# Reading a nanobody interface on a DUF1905 domain, mutation by mutation

The target is a DUF1905 domain-containing protein from Parasphingorhabdus, and the binder is a nanobody, a single antibody domain that grips mostly with three loops, CDR1 to CDR3. The structures here are computed, and every effect on binding comes from a structure prediction model's scoring of the interface; nothing was measured.

The site poses a mixed chemical problem. Its strands offer a greasy, largely aromatic face: Trp15, Tyr24, Phe26 and Phe75, with Pro76 and Pro86 nearby. Beside it, a loop presents Trp56, flanked by the basic residues Arg54 and Lys60, and more positive charge sits at Arg20 and Arg21. A binder has to cover the greasy parts without stranding polar groups or crowding the loop, and it has to put the right charges next to all those basic residues.

Both chains are numbered sequentially from the first residue shown, so the nanobody numbers do not follow an antibody scheme.

Target sequence: MSNHAYMITNELWTWTSENRRGNYHFLSVPDDIEKEIRTHAAVRRLELGLPTKRGWGAVKVEATIGKTVWQTSMFPGIDENAYVLPVKASVRKAEGIVVGNKVSCKLELL

Starting nanobody sequence: QVQLQESGGGTVQPGGSLKLSCSAAPELLTIDYNMGWFRQAPGQEREFVAGINGFGGRTYYADSVKGRFTISRDNAMNAVYLQMNSVKAEDTAVYYCAAASYGSSGGSPSDVDYWGQGTQVTVSS

Modelled complex:
């Protein structure tokens, strides 16, 4: 069964944790796309007979930037309860993207 | 190596309070990990109780404990806490501290990367 793909285009931004233990890079997921993906995930779990349980709010996705495909999650961000997508260093290196670049990313629900 | 270690379990009367603590390895108190508590009563599967995200610190609660339990974290102490108030007989269980990578979403035991050893909470008259 083919999965619906969602496209986002946003600036890559960076955040350093309060304790400076980590420096992370994110794409923000637009609210309406985030809601569509979360609704799709809930329906898919119901269709597969999987139990619905409360958890930490992350949604597992396959992400594609340029030629690079990887598995990750989108999860609630800090300030606005908006969702964010982490873009790990190997992907940034492979695609030559840095903070401030506008990045197009395809998301498919896992 | 011990990544998570619970303490604070014991016997408490219905309506009483108890505070559980989880000592966590420092790398688990980062954006990469969500922290939480699960519990398991005899003959049942482990169930999600409460969670706190590494990114943003947003908290989540199972419906059965919402309004009675509070999860919190103290990064300086490398600790996660579960304040249990207004406890009921159905809260009797072994409570486990859990860490799951930020890719975990379902609140299932299979989403958890690290477990503590568990601490018994018994609610009895």
């Amino acid at each position: 069964m083919s999965n619906h793909a969602y496209m986002i285009t946003n600036e890559l931004w960076t955040w350093t944790s309060e304790n400076r233990r980590g420096n992370y890079h994110f794409l923000s997921v637009p609210d309406d796309i985030e809601k569509e993906i979360r609704t799709h995930a809930a329906v898919r779990r119901l269709e597969l007979g999987l139990p619905t349980k409360r958890g930490w709010g992350a949604v597992k996705v396959e992400a594609t930037i340029g030629k690079t495909v990887w598995q990750t999650s989108m999860f609630p961000g800090i300030d606005e309860n908006a969702y964010v997508l982490p873009v790990k260093a190997s992907v940034r290196k492979a695609e030559g993207i840095v903070v401030g670049n506008k990045v197009s990313c395809k998301l498919e629900l896992l | 190596q011990v990544q998570l270690q619970e303490s604070g379990g014991g016997t408490v009367q219905p309506g009483g309070s108890l505070k559980l603590s989880c000592s966590a390895a420092p790398e688990l108190l980062t954006i990469d990990y969500n922290m939480g508590w699960f519990r398991q009563a005899p003959g049942q599967e482990r169930e999600f109780v409460a969670g706190i995200n590494g990114f943003g610190g947003r908290t989540y609660y199972a419906d059965s404990v919402k309004g009675r339990f509070t999860i919190s974290r103290d990064n300086a102490m490398n600790a996660v806490y579960l304040q249990m108030n207004s406890v009921k007989a159905e809260d009797t269980a072994v409570y486990y501290c859990a860490a799951a990578s930020y890719g975990s979403s379902g609140g299932s035991p299979s989403d958890v990367d690290y477990w503590g050893q568990g601490t018994q909470v018994t609610v009895s008259s």

In the starting model, the binder's Ile31 (CDR1) and Phe55 (CDR2) cover the aromatic strands. Asn34, Asn53, Tyr60 and Ala100 gather around the target's Trp56, helped by the framework residues Phe38 and Phe48. Asp63 and Asp111 form salt bridges with the target's Arg54 and Lys60. This is the first working design.

1. The first design pairs N34Y in CDR1 with Y102I in CDR3. For the N34Y and Y102I variant, the interface with the target is predicted to bind worse, so the working design stays as it was. Asn34 had been packing against the target's Trp56, and Tyr102 against Phe75 and Pro86. The model finds no reliable placement for the variant, so its new contacts can't be read. Tyr is much larger than Asn, and crowding beside Trp56 is one possible reason, but the two mutations are not separated.

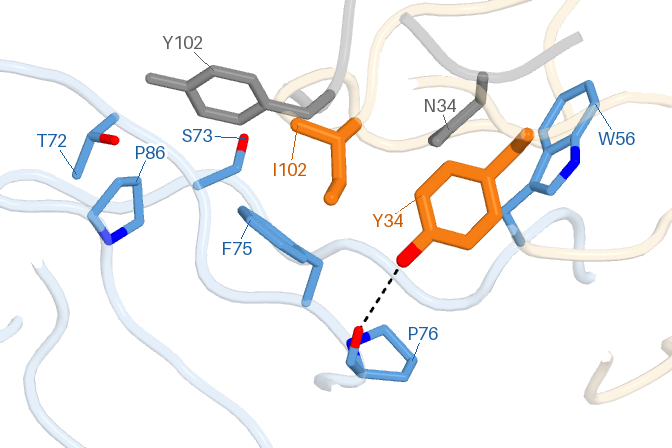
Close-up of Y102I and N34Y near the target's Trp56, Phe75 and Pro86, with the old side chains in gray, the new ones in orange and the target's residues in blue. In every panel, a dashed line is a polar contact in that particular model; the text follows the consensus of the predictions, so the two can differ.

2. The next design changes two neighbors in CDR1, I31L and D32N, along with G103W in CDR3. From what the model says, I31L, D32N and G103W together likely diminish binding, and the working design is kept. Leu31 still covers the target's Trp15 and Tyr24 but loses Phe26. Asn32 hydrogen-bonds to Tyr24, where Asp32 had only packed, and the backbone of residue 103 keeps its hydrogen bond to Ser73. Elsewhere, the binder's Arg58 gains a hydrogen bond to the backbone of Glu80. With so much preserved or gained, the contacts don't clearly explain the drop.

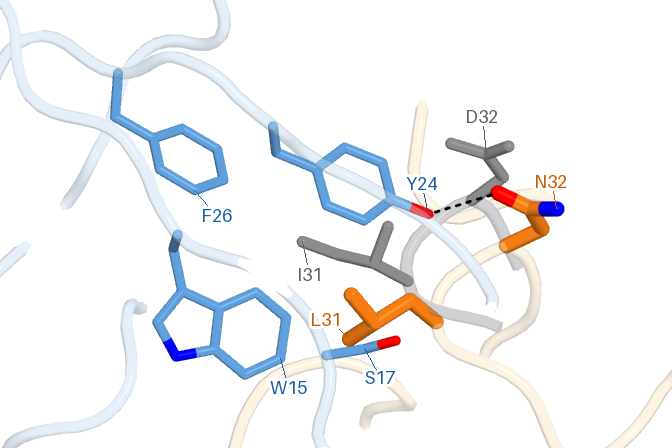
Close-up of I31L and D32N beside the target's Trp15, Ser17, Tyr24 and Phe26.

3. This design carries G56K in CDR2 with G107S and S108R in CDR3. For the G56K, G107S and S108R variant, binding to the target probably deteriorates badly, and the working design does not change. All three positions had been at the edge of the interface: Gly56 near the target's Ile78, Gly107 near Arg54 and Gly55, Ser108 near Lys53. The model can't place the variant dependably. Arg108 would bring positive charge toward the already positive Lys53, so repulsion may contribute, though any of the three could be at fault.

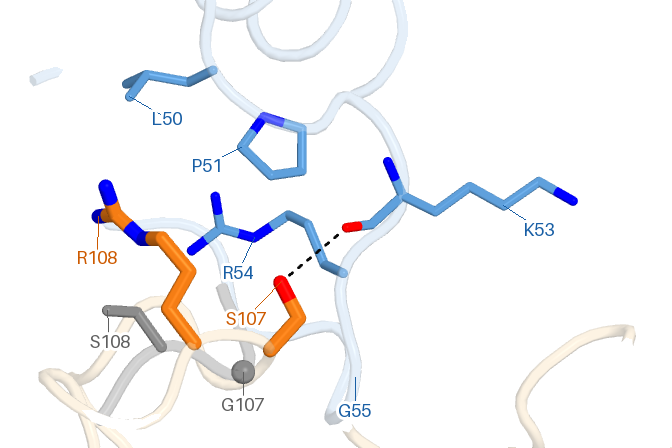
Close-up of G107S and S108R near the target's Lys53, Arg54 and Gly55.

4. Here D32G in CDR1 is combined with G107L in CDR3. The binder bearing D32G and G107L is predicted to stick to the target much worse than the working design, which therefore stands. Asp32 had packed on the target's Tyr24, and Gly107 had only grazed Arg54 and Gly55. No trustworthy pose emerges for the variant. Gly has no side chain with which to cover Tyr24, which may be part of the cost, but G107L was changed at the same time.

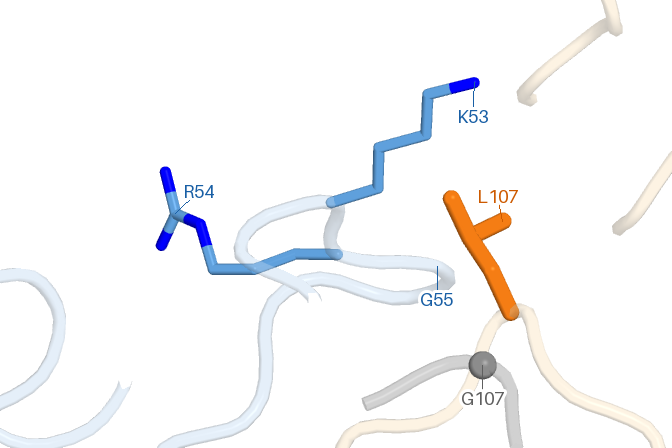
Close-up of G107L near the target's Lys53, Arg54 and Gly55.

5. This design joins P26D, at the start of CDR1, to two large substitutions in CDR3, P109W and V112W. For the P26D, P109W and V112W variant, the interface with the target is predicted to bind far worse, and the working design is retained. The backbone of Pro26 had hydrogen-bonded to the target's Arg21, Pro109 had no lasting contact, and Val112 came only marginally near Trp56. Asp would seem a reasonable neighbor for Arg21 on charge alone, yet the model loses its confidence in the pose. Two bulky Trp side chains in one loop may be hard to accommodate, but the mutations can't be told apart.

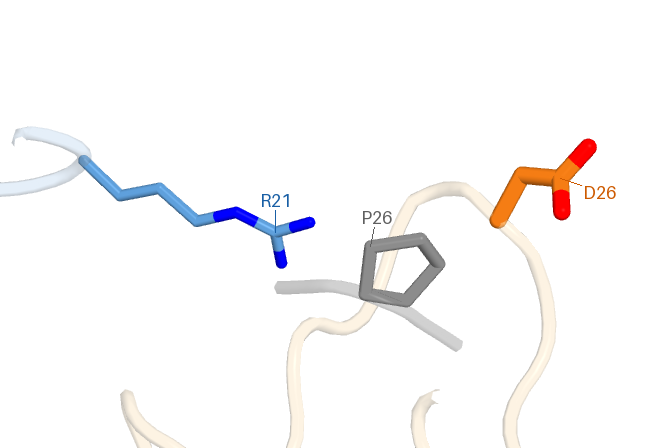
Close-up of P26D beside the target's Arg21, with the variant laid onto the earlier design's pose.

6. Two CDR2 mutations, I52F and N53Q, now come with G103K in CDR3. From what the model says, I52F, N53Q and G103K together likely have no real effect on binding, and they are not carried forward. Gln53 gives up Asn53's contacts with the target's Trp56 and hydrogen-bonds to the backbone of Pro76 instead. The backbone of Phe52 picks up a hydrogen bond to Trp56, and the backbone of Lys103 still bonds to Ser73. Phe55 loses its contact with Val84. The likeliest reading is that gains and losses roughly cancel.

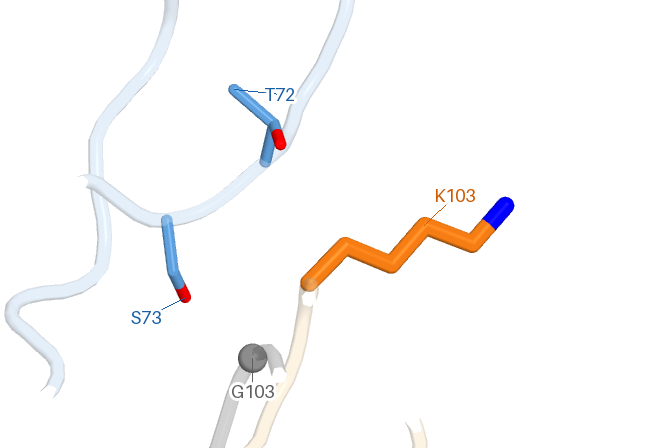
Close-up of G103K near the target's Thr72 and Ser73.

7. This design contains N34M in CDR1 and S104P and P109V in CDR3. For the N34M, S104P and P109V variant, binding to the target probably deteriorates sharply, leaving the working design in place. Asn34 had packed on the target's Trp56, Ser104 had lightly approached Trp56 and Ala58, and Pro109 had no steady partner. The variant has no dependable pose. Met, like the Tyr tried earlier at position 34, is larger than Asn, so a tight space is a plausible inference, but neither design tests that position alone.

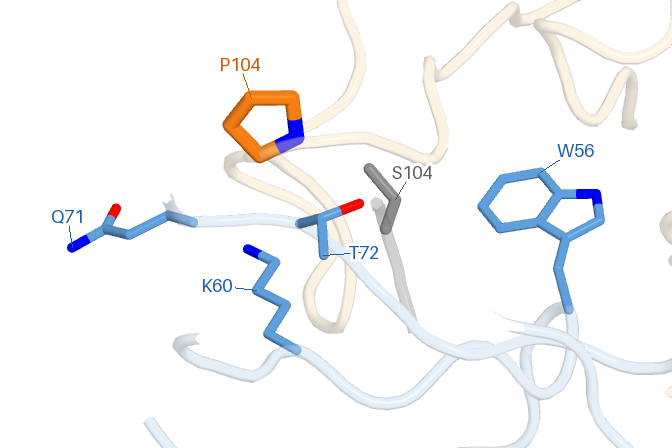
Close-up of S104P near the target's Trp56, Lys60, Gln71 and Thr72, with the variant laid onto the earlier design's pose.

8. N53R in CDR2 is paired here with G103Y in CDR3. The binder bearing N53R and G103Y is predicted to stick to the target better than the working design, and it takes over that role. Arg53 keeps the side-chain hydrogen bond to the backbone of the target's Trp56, still packs on Trp56, and now covers Phe75 as well. The backbone of Tyr103 maintains the hydrogen bond to Ser73. The longer Arg side chain probably helps by reaching more of the surface, though Tyr103 may share the credit.

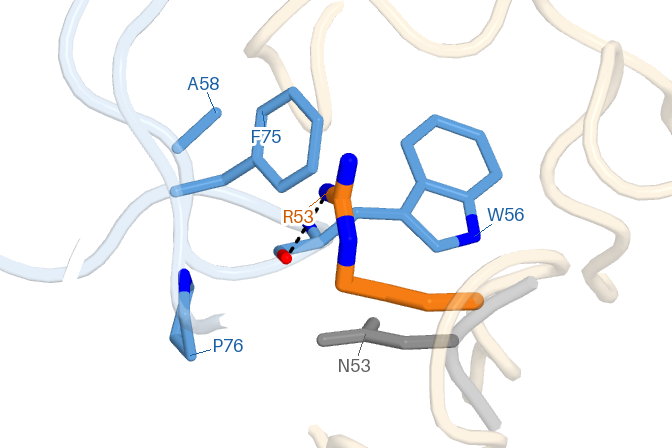
Close-up of N53R near the target's Trp56, Ala58, Phe75 and Pro76.

9. Built on that new working design, this one adds A100W and S108D, both in CDR3. For the A100W and S108D variant, the interface with the target is predicted to bind far worse, so neither mutation is kept. Ala100 had sat against the target's Trp56, while Ser108 had no lasting contact. The model offers no reliable pose. Trp is far larger than Ala, and a clash in this crowded area is a fair guess, but S108D is not ruled out as a cause.

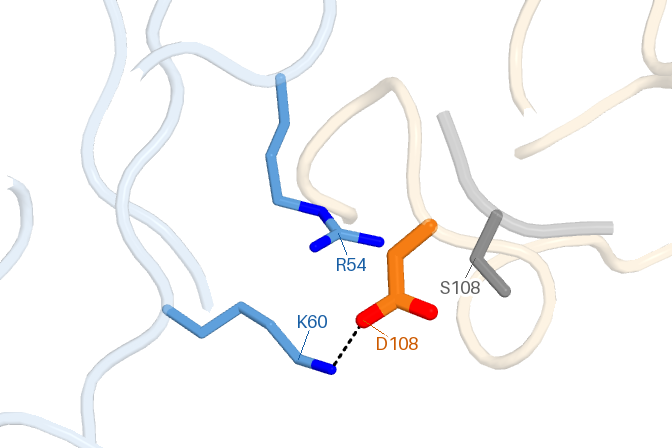
Close-up of S108D near the target's Arg54 and Lys60.

10. L29F in CDR1 is now tried with G107L in CDR3. From what the model says, L29F and G107L together likely diminish binding, and the working design remains. The backbone of Phe29 gains a hydrogen bond to the target's Asn19, and Leu107 now packs on Lys53 and Arg54. In exchange, Tyr60 loses its hydrogen bond to the backbone of Trp56. Leu is a nonpolar partner for two charged residues, which may make its added contact a poor one, but the pair was tested together.

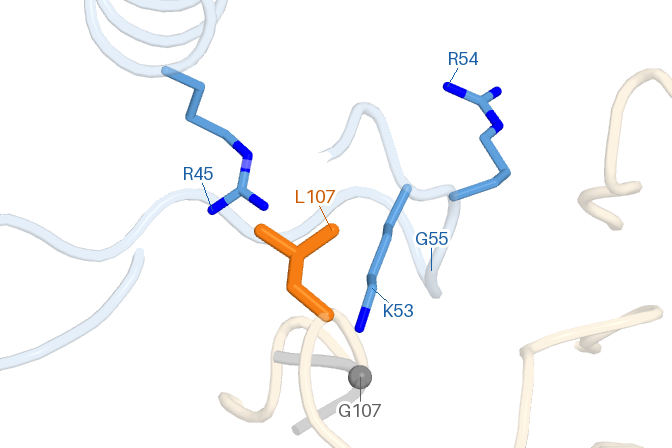
Close-up of G107L near the target's Arg45, Lys53, Arg54 and Gly55.

11. L29F returns here, joined by F55I in CDR2 and Y102V in CDR3. For the L29F, F55I and Y102V variant, binding to the target probably improves, and all three mutations enter the working design. Phe29 makes no steady contact. Ile55 covers the target's Trp15, Tyr24, Phe75 and Ile78, but gives up Phe26, Gly77 and Val84. Val102 keeps Phe75 and loses Pro86, which the binder's Tyr103 now covers. Both smaller side chains remain nonpolar, which suits this greasy patch, but the contacts don't show which mutation matters most.

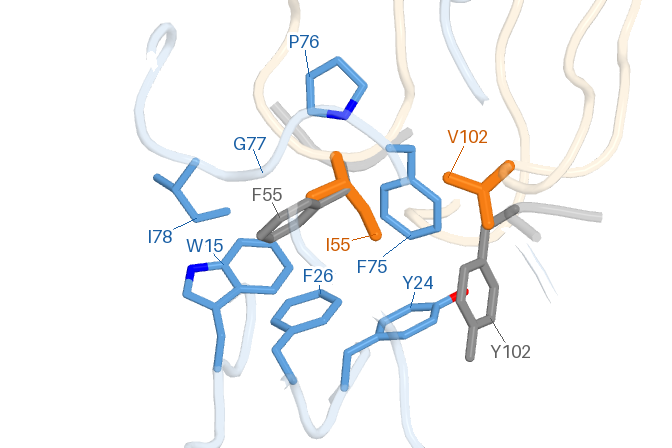
Close-up of F55I and Y102V near the target's Trp15, Tyr24, Phe26, Phe75 and Ile78.

12. Two CDR3 neighbors change in this design, S108D and P109A. The binder bearing S108D and P109A is predicted to stick to the target about as well as the working design, which is left unchanged. Asp108 forms a salt bridge with the target's Arg45, as opposite charges allow, while Ala109, like Pro109, touches nothing steadily. Arg53 regains its packing on Trp56, and Val102 reaches Tyr24. Even so, no net benefit is predicted, and the contacts don't say why.

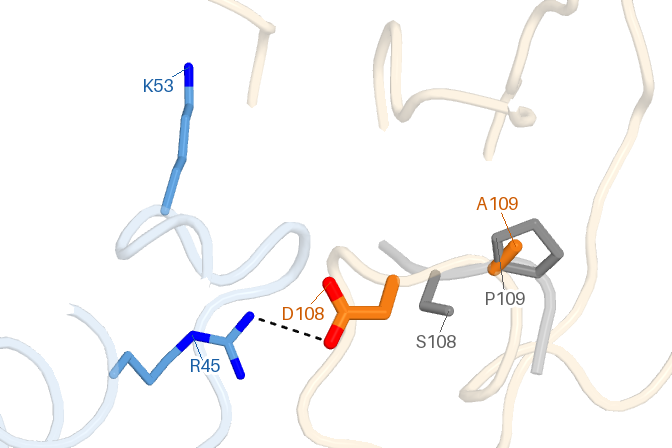
Close-up of S108D and P109A near the target's Arg45 and Lys53.

13. This design makes two slight trims, T30S in CDR1 and Y60F in CDR2. For the T30S and Y60F variant, the interface with the target is predicted to bind no differently, and the working design carries on without them. Tyr60 had packed on the target's Gly55, Trp56 and Gly57 and hydrogen-bonded to the backbone of Trp56. Phe60 loses that bond but keeps all the packing. Ser30 comes only faintly near Arg20. The aromatic ring at position 60 probably matters more than its hydroxyl.

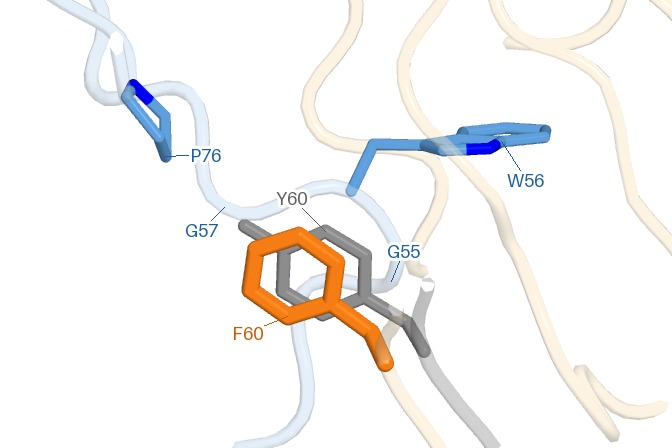
Close-up of Y60F near the target's Gly55, Trp56, Gly57 and Pro76.

14. G36S in CDR1 is combined with Y103W in CDR3. From what the model says, G36S and Y103W together likely diminish binding severely, and the working design is unaltered. Tyr103 had packed on the target's Ser73, Phe75 and Pro86, with its backbone bonded to Ser73, and Gly36 had lain close to Trp56. No dependable pose is found. Trp is bulkier than Tyr and may not fit the same space, but the added side chain at position 36 could also be responsible.

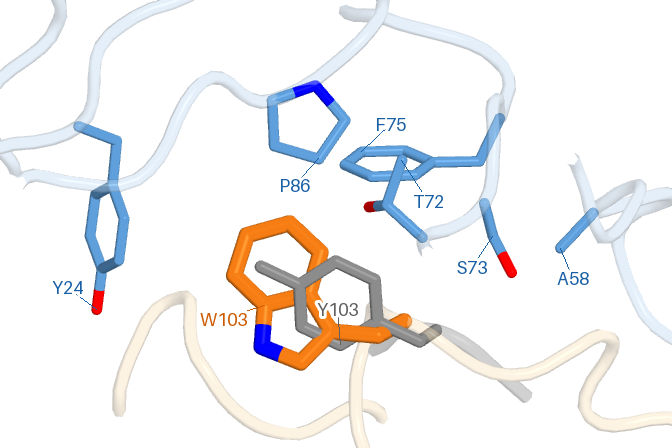
Close-up of Y103W near the target's Ser73, Phe75 and Pro86.

15. This design pairs I31T in CDR1 with G51N in CDR2. For the I31T and G51N variant, binding to the target probably deteriorates greatly, and the working design is kept. Ile31 had covered the target's Trp15, Ser17, Gly22 and Tyr24, while Gly51 had just reached Trp56. The variant can't be placed with confidence. Thr is smaller and more polar than Ile, so it likely covers the aromatic residues less well, although G51N may also do harm.

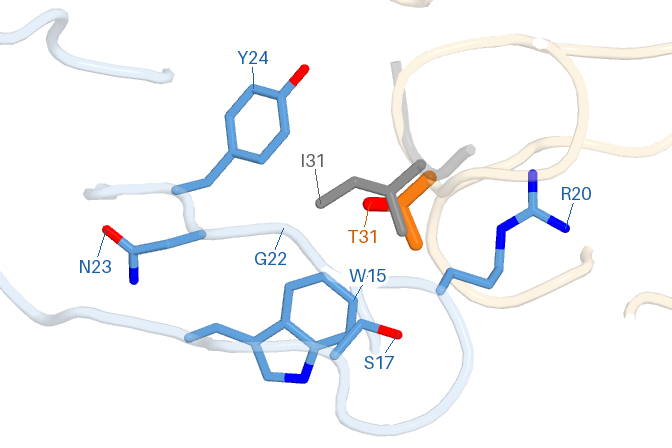
Close-up of I31T near the target's Trp15, Gly22 and Tyr24, with the variant laid onto the earlier design's pose.

16. Y60F is tried again, this time with M35L in CDR1. The binder bearing M35L and Y60F is predicted to stick to the target better than the working design, and it replaces it. The backbone of Leu35 keeps the hydrogen bond to the target's Trp56, and Phe60 keeps its packing on Gly55, Trp56 and Gly57. Arg53 packs on Trp56 again, and the backbone of Gly54 gains a hydrogen bond to Arg20. Y60F made no difference alongside T30S, which points toward M35L without proving its role.

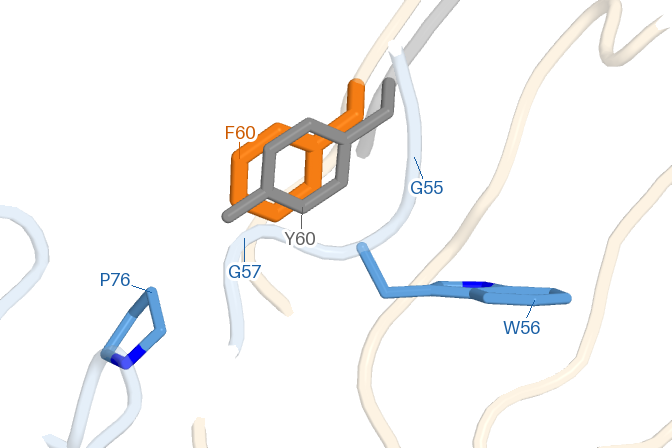
Close-up of Y60F near the target's Gly55, Trp56, Gly57 and Pro76.

This last design is the best overall, and its binding is predicted to be far better than the starting nanobody's. It carries L29F, M35L, N53R, F55I, Y60F, Y102V and G103Y.

Final nanobody sequence: QVQLQESGGGTVQPGGSLKLSCSAAPELFTIDYNLGWFRQAPGQEREFVAGIRGIGGRTFYADSVKGRFTISRDNAMNAVYLQMNSVKAEDTAVYYCAAASVYSSGGSPSDVDYWGQGTQVTVSS

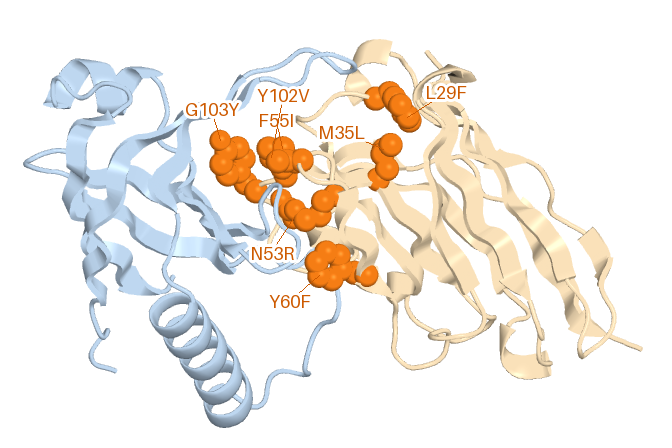
The whole final complex, with the target in pale blue, the binder in pale orange, and the side chains that differ from the start as orange spheres.

What does this target want from a binder? Over the aromatic strands, the predictions favor nonpolar side chains: Ile31 and Ile55 against Trp15 and Tyr24, and Val102 against Phe75. Position 31 looks sensitive, since both Leu and Thr appeared in weaker designs, though never alone. Next to Ile31, Asp32 is best left in place; Asn and Gly each came with losses, again in company.

Around the target's Trp56, the predictions favor an aromatic ring at position 60, with or without a hydroxyl, and Arg at 53, which can hydrogen-bond to the loop's backbone while covering Trp56 and Phe75. Asn34 and Ala100 are safer kept compact, as every larger replacement came in a design that fared worse. At position 103, Tyr looks suitable; Lys was tolerated, while Trp appeared only in weaker designs.

Charge needs care. The target's basic residues make acidic partners sensible, and Asp63 holds its salt bridge with Arg54 from start to finish. But an added salt bridge from Asp108 brought no predicted gain, and Arg at 108 came with a large loss. Gly107 is best left alone, since Ser and Leu both appeared only in losing combinations. L29F remains unresolved, having been part of one weaker design and one stronger one. Because the mutations were always made in groups, these are leanings to test one at a time, not settled rules.